Researcher: The target is an HTH asnC-type domain-containing protein from Eubacteriales, possibly just one domain of it, and the design is a 92-residue minibinder.

Target: MIDRINLDILRCLRENARCKASDISHKVNLSVSAVIERIRRMEAAGIIRQYTVLIDPKQVGNDLTALMEVSLEHPKYYDDLVDMIRRHPNVAECHYLTGEFDFLLKIITDSSASLEQIHRTIKSIPGVSATKTHFVLKTIKDEVAMLPDHLD

Starting design: GRAERARRLVVEVMDGLWETLRAYRDAAEKLIVSIEYRNPPGGDDDDADVVIRVEDRANPDQDLLAERVDRPITLRDAEDFLGRFKAIIRRH

Here is the predicted structure of the unmutated complex.
């Protein structure tokens, strides 16, 4: 259970993960060592999963984003599909759904040729009965590190 | 072989679709464009159908354009599809 202080720390890190512990300590009225200890506990608990960078795909040549629907013939193929998808470098997201298709994948790649190859690779995974892909015209919002507005 | 040539033509169609959609976003927003790979009835993975569809968002149950690639397509087939797609874009 995260408390108000940890939530405020996470808000600082969401805004700028390179924020200094001294700046955070002033905002939450704790010593620097107390802030560092709270952050380390959130890391150990898995509340903070990793530190990374967000990259603009277009500026690194990944001009094409697509959403791919994937259907399985039978639930028995679930584990193998998920394992292969986790390893695929162009699959940025994979969601298991309650719907007419089973998975929604977000594909980020550089070209239509690459997209066609990815499509065939995913379709060739045992148990995949169909794939259906839509081009993403524009990504309007893709926020990470979603936090509640406040605690009760 | 013929399968490899057909795959290259599918890539050409996909590329033409993407370039047109990104260039004419206002018209593209009125359309549903999808690319589907599916097994034919009773078939196996080697017989997968590729269907490219363009639908009007106002009438999504009716295809404005559809091309099945369950047989080797020709360069003319790809050019005809893209030409018809561009005509749809201009009308929207």
């Amino acid at each position: 259970m995260i408390d108000r202080i940890n939530l405020d720390i996470l808000r600082c890190l969401r805004e700028n993960a390179r924020c200094k512990a001294s700046d955070i300590s002033h905002k939450v009225n704790l010593s620097v060592s107390a802030v560092i200890e709270r952050i380390r506990r959130m890391e150990a608990a898995g509340i903070i999963r990793q530190y990374t960078v967000l990259i603009d795909p277009k500026q690194v040549g990944n001009d094409l984003t697509a959403l791919m629907e994937v259907s399985l013939e039978h639930p028995k193929y679930y584990d193998d599909l998920v394992d292969m998808i986790r390893r695929h470098p162009n699959v940025a997201e994979c969601h298991y759904l309650t719907g007419e298709f089973d998975f929604l994948l977000k594909i980020i790649t550089d070209s239509s040729a690459s997209l066609e190859q990815i499509h065939r690779t995913i379709k060739s995974i045992p148990g995949v009965s169909a794939t259906k892909t839509h081009f993403v015209l524009k990504t309007i919002k893709d926020e990470v590190a979603m936090l509640p507005d406040h605690l009760d | 072989g013929r399968a490899e040539r057909a795959r290259r033509l599918v890539v050409e169609v996909m590329d033409g679709l993407w370039e047109t959609l990104r260039a004419y976003r206002d018209a593209a927003e009125k359309l549903i464009v999808s690319i589907e790979y599916r097994n034919p009835p009773g078939g196996d993975d080697d017989d997968a159908d590729v269907v490219i569809r363009v639908e009007d968002r106002a009438n999504p149950d009716q295809d404005l354009l559809a091309e099945r690639v369950d047989r080797p397509i020709t360069l003319r087939d790809a050019e005809d599809f893209l030409g018809r797609f561009k005509a749809i874009i201009r009308r929207h």

How does the binder sit?

Modeller: Its first helix lays V11, M14 and D15 against the target helix spanning S112 to E116, while W18 meets target L64 and F135. Its first strand runs alongside target T131 to H134, with backbone hydrogen bonds from V33, I35 and Y37. All structures and binding effects here come from computation, not measurement.

Researcher: What does the binder mutation Y to R at position 37 do?

Modeller: Predicted affinity is about unchanged, so the starting design remains the baseline. Arginine keeps the backbone pairing with target T131 and turns tyrosine's hydrogen bond to target E116 into a salt bridge. It also loses contact with target K123 and puts positive charge near target R120, which may cancel the benefit.

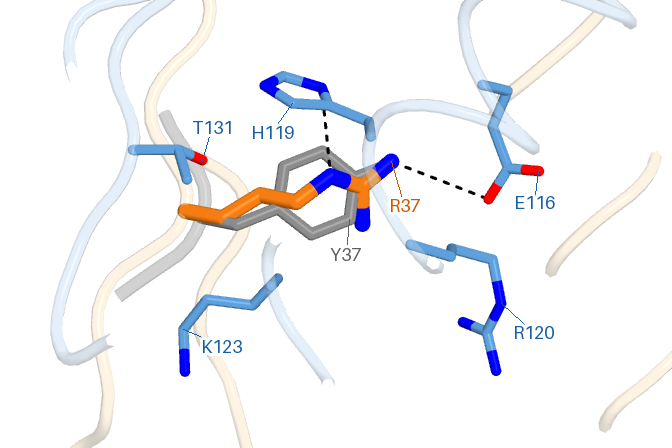
Y to R at position 37 near target E116, H119, R120, K123 and T131, with the old side chain gray, the new one orange and target residues blue. Each close-up shows one of several predicted models, with close polar atoms joined by dashes; the text counts only contacts that most of the models share.

Researcher: And R to A at position 91?

Modeller: Computed binding goes down, and the variant has no reliable placement on the target. This arginine, in the binder's third helix, makes no lasting target contact, so the interface doesn't explain the loss.

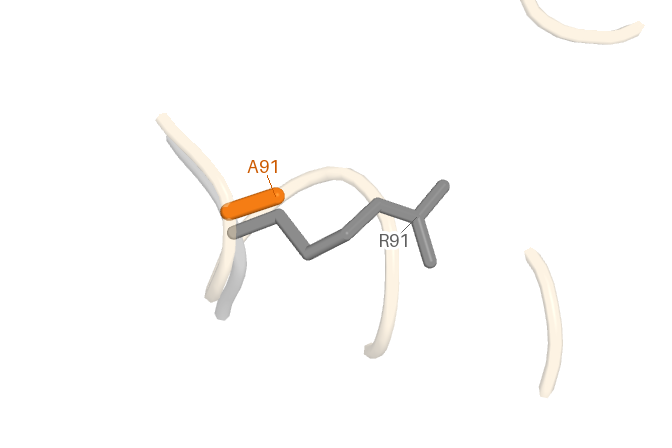
R to A at position 91, with no target residue close enough to draw.

Researcher: What about W to L at position 18?

Modeller: That is a large predicted loss, leaving the binding arrangement uncertain. Tryptophan reaches from the first helix to target L64 and F135. Leucine is hydrophobic too, but probably too small to cover that patch.

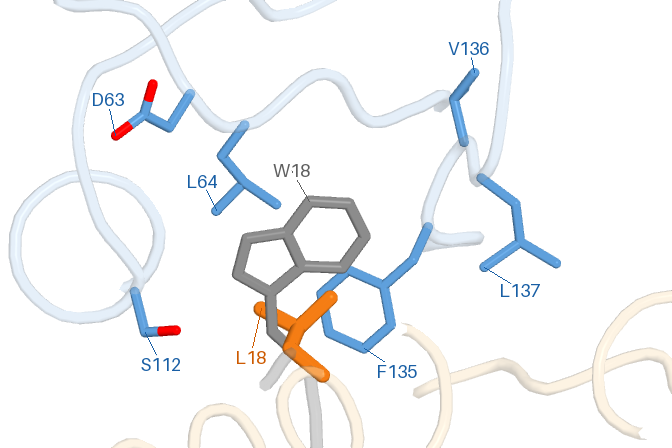
W to L at position 18, with target residues including L64 and F135.

Researcher: How does S to N at position 34 fare?

Modeller: Predicted affinity falls, and no dependable complex emerges. Serine rests against target K132 along the paired strands, where a larger polar group may fit poorly.

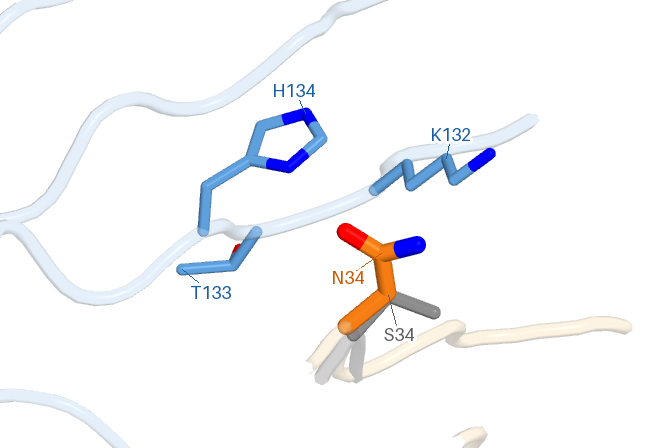
S to N at position 34 beside target K132, T133 and H134.

Researcher: And N to K at position 39?

Modeller: Computed binding goes up sharply, making this variant the baseline. Asparagine hydrogen-bonded to target K123. Lysine instead forms a salt bridge with target E73, and its backbone pairs with target S129. Binder Y37 gains contact with target V128, S129 and A130 while leaving H119, and binder I35 leaves target F135. The longer strand pairing and complementary charge plausibly both help.

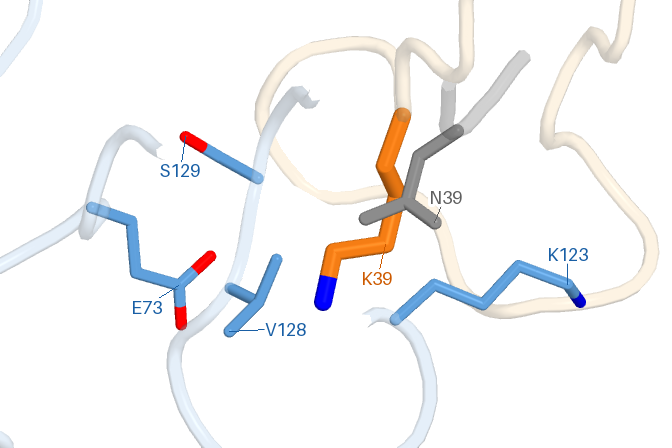
N to K at position 39 with target E73, K123, V128 and S129.

Researcher: What about W to N at position 18 together with R to K at position 25?

Modeller: The pair gives a predicted loss. Tryptophan covered target L64, F135 and V136, whereas asparagine only grazes L64. Position 25, in the second helix, goes from brushing target K138 to brushing L137, and binder K39 loses its salt bridge. The uncovered hydrophobic patch is the likelier cause, though the mutations aren't separated.

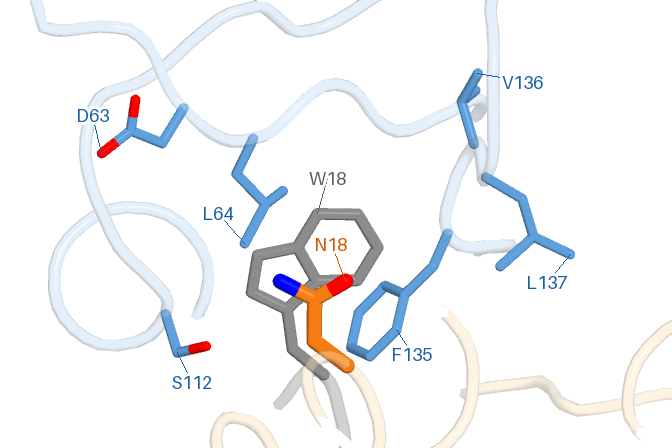
W to N at position 18, with target residues including L64, F135 and V136.

Researcher: And L to Y at position 17 with Y to K at position 37?

Modeller: Predicted affinity falls steeply, with no trustworthy pose to inspect. Binder L17 only skimmed target F135, while Y37 lay against target K123 and V128 through T131. Either added bulk in the helix or positive charge beside K123 could be responsible.

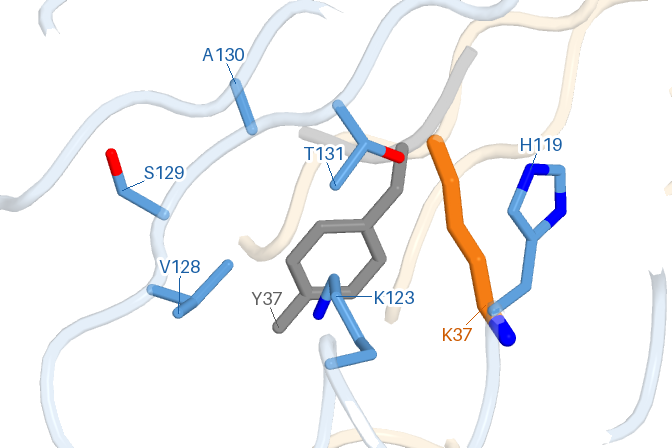
Y to K at position 37, with target residues including K123 and V128 through T131.

Researcher: What does Y to F at position 37 do?

Modeller: Computed binding goes down. Phenylalanine preserves the backbone pairing with target T131 and most of the contacts, but loses target V128. The missing hydroxyl may have helped the ring suit this partly polar site.

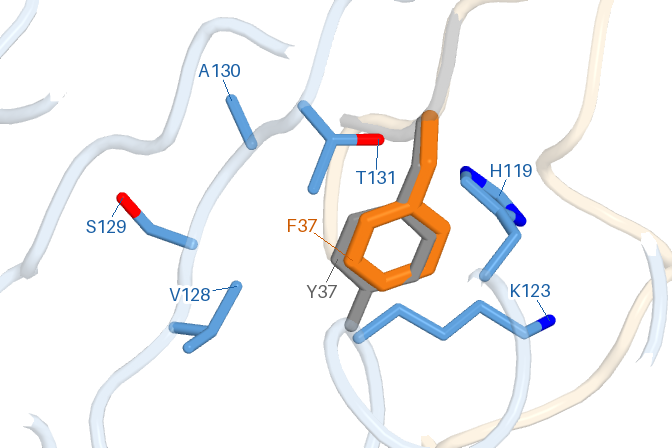
Y to F at position 37, with target residues including K123, V128 and T131.

Researcher: And K to Y at position 39?

Modeller: A large predicted loss follows, and the binder's placement becomes doubtful. Lysine reached target E73 while pairing with target S129. A bulky, neutral ring cannot form that salt bridge and may disturb the end of the strand.

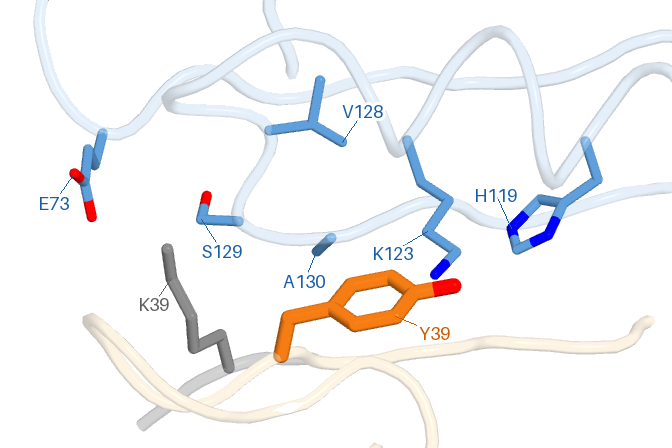
K to Y at position 39, with target residues including E73, K123 and S129.

Researcher: How about V to L at position 33?

Modeller: Predicted affinity drops a long way. Leucine keeps the backbone hydrogen bond to target H134 and adds contact with target F135, while binder Y37 loses target V128. Those changes hardly explain so large a loss, though valine generally suits a strand better.

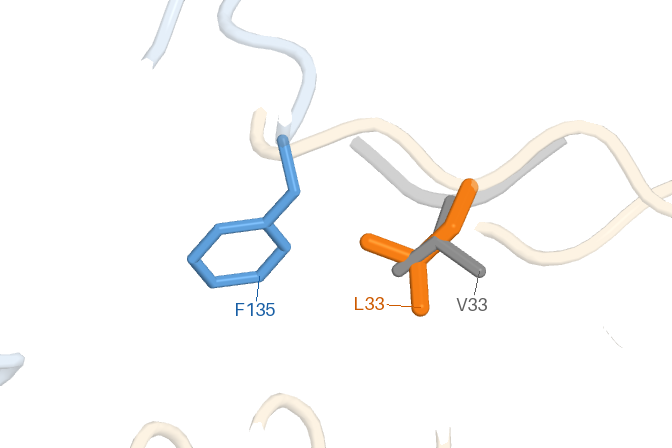
V to L at position 33 beside target F135.

Researcher: What happens with D to P at position 45?

Modeller: Computed binding goes up, and the mutation joins the baseline. Neither residue holds a lasting target contact from this loop position. Elsewhere, backbone hydrogen bonds appear between binder G42 and target E73, and between binder D15 and target S112. Proline may act indirectly by stiffening the loop.

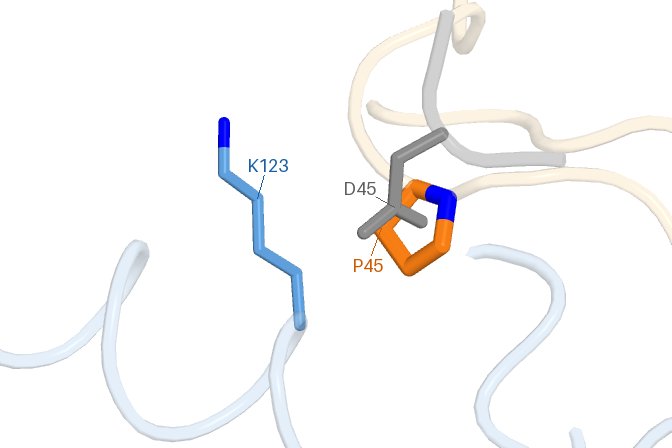
D to P at position 45 near target K123.

Researcher: And S to D at position 34?

Modeller: The predicted loss is large. Aspartate keeps serine's contact with target K132, adds a salt bridge to it and hydrogen-bonds to target H134, so the contacts don't account for the result. Since asparagine also loses, this position may prefer a smaller side chain.

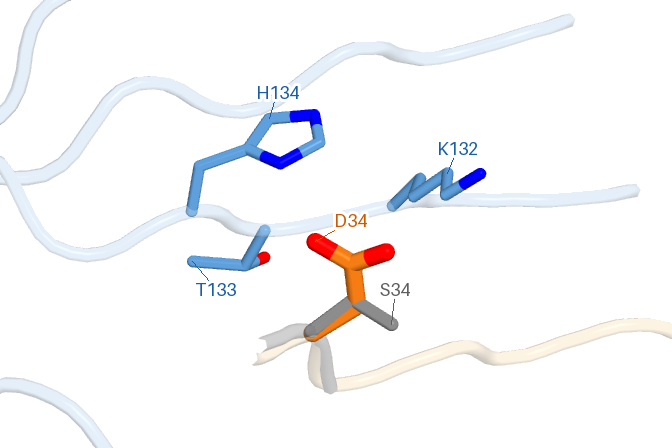
S to D at position 34 beside target K132, T133 and H134.

Researcher: What about V to T at position 33?

Modeller: Predicted affinity falls. The backbone bond to target H134 survives, and binder L17 gains contact with target F135. Threonine resembles valine in shape but is more polar, so together with the leucine result this suggests that both shape and hydrophobicity matter.

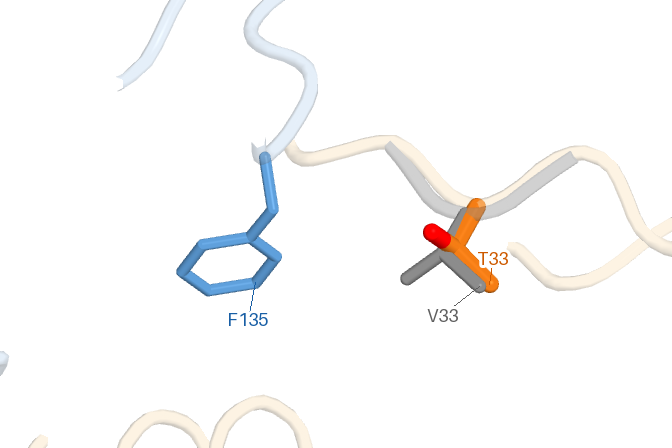
V to T at position 33 beside target F135.

Researcher: And M to L at position 14 with Y to M at position 37?

Modeller: Together they give a predicted gain, and both enter the baseline. At 14, leucine retains target E116 but gives up S112 and L115. At 37, methionine keeps target K123, A130 and the T131 pairing, but leaves S129. Binder D15 adds a hydrogen bond to target S112, and binder K39 trades its salt bridge for hydrogen bonds to the backbone of target K123 and I125. A flexible chain at 37 may make room for that shift, but neither mutation can be credited alone.

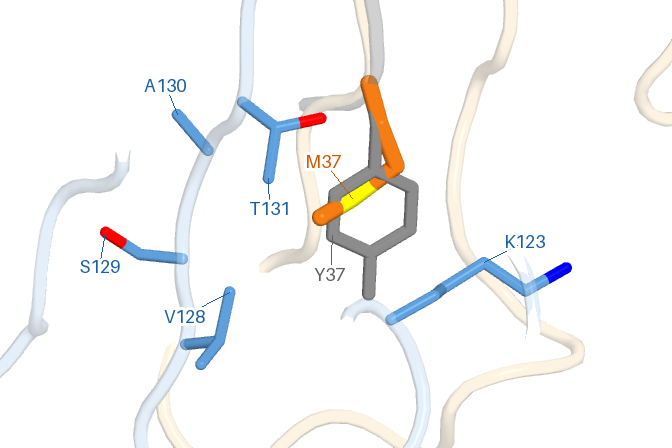
Y to M at position 37 with target K123 and V128 through T131.

Researcher: What does M to F at position 37 do?

Modeller: Computed binding goes down. The ring adds contact with target S129, and binder K39 regains its salt bridge to target E73 but loses the bonds to the K123 and I125 backbone. Binder V33 also leaves target F135. The salt bridge apparently doesn't make up for those losses.

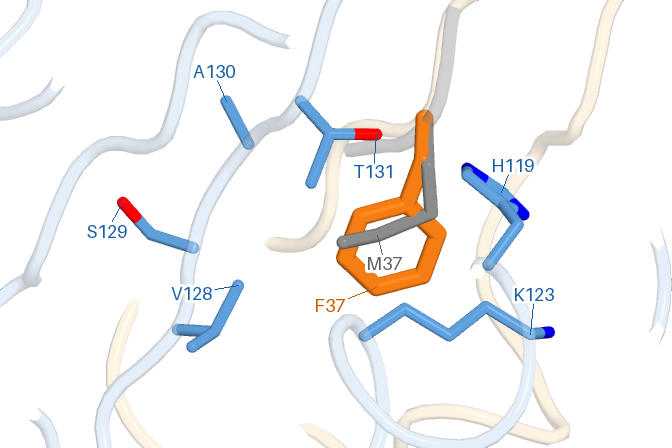
M to F at position 37, with target residues including K123, S129 and T131.

Researcher: And L to S at position 14 with P to D at position 45?

Modeller: Predicted affinity falls heavily, and the complex is no longer well defined. In the baseline, leucine rests against target E116, and proline now touches target K123 and S124. Serine removes hydrophobic bulk from the helix and aspartate undoes an earlier gain, so both may contribute.

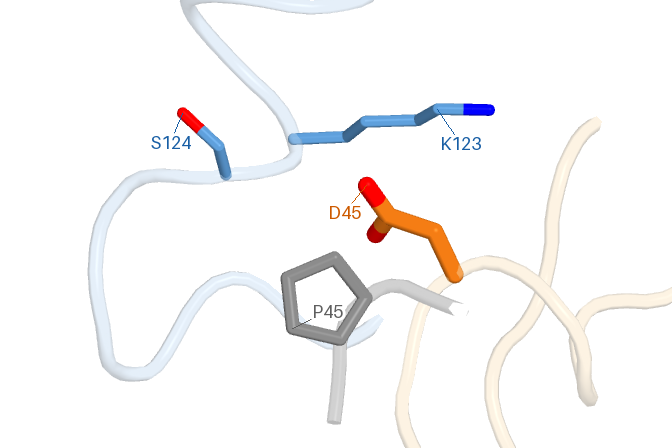
P to D at position 45 near target K123 and S124.

Researcher: How about M to W at position 37?

Modeller: It brings a large predicted loss. Tryptophan keeps the backbone pairing with target T131, but its other contacts shift from T131 toward V128 and S129. Binder I35 replaces V33 against target F135, D15 loses a hydrogen bond to target S112, and K39 loses its bond to the backbone of target K123. The big ring probably pushes the interface out of adjustment.

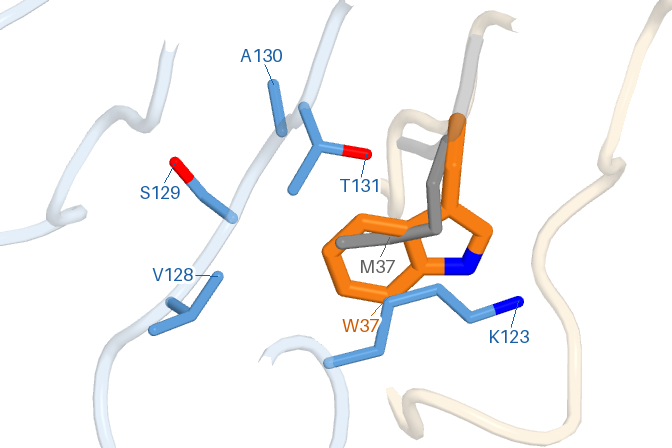
M to W at position 37 with target K123 and V128 through T131.

Researcher: Which design comes out best overall?

Modeller: The one carrying M to L at position 14, Y to M at position 37, N to K at position 39 and D to P at position 45. Its predicted affinity is far above the starting design's, and its interface is confidently modelled.

Final design: GRAERARRLVVEVLDGLWETLRAYRDAAEKLIVSIEMRKPPGGDPDDADVVIRVEDRANPDQDLLAERVDRPITLRDAEDFLGRFKAIIRRH

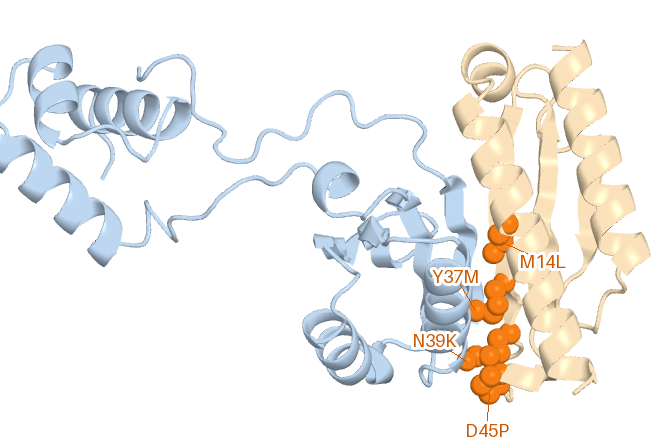
The whole final complex, with the target pale blue, the binder pale orange and side chains that differ from the start as orange spheres.

Researcher: So what does this target want from a binder?

Modeller: The predictions favor a strand paired with target S129, T131 and T133 through binder positions 39, 37 and 35, beside a helix that sets tryptophan at 18 against target L64, F135 and V136. Along the strand, they favor valine at 33, a small serine at 34, and lysine at 39, which can reach either target E73 or the backbone around target K123. Methionine at 37 does well alongside leucine at 14, and proline suits the loop at 45.

They argue against shrinking 18, putting phenylalanine or tryptophan at 37 or tyrosine at 39, and swapping the distant R91 for alanine. Added contacts are no guarantee either, since leucine at 33 and aspartate at 34 both make new ones while computed binding goes down sharply.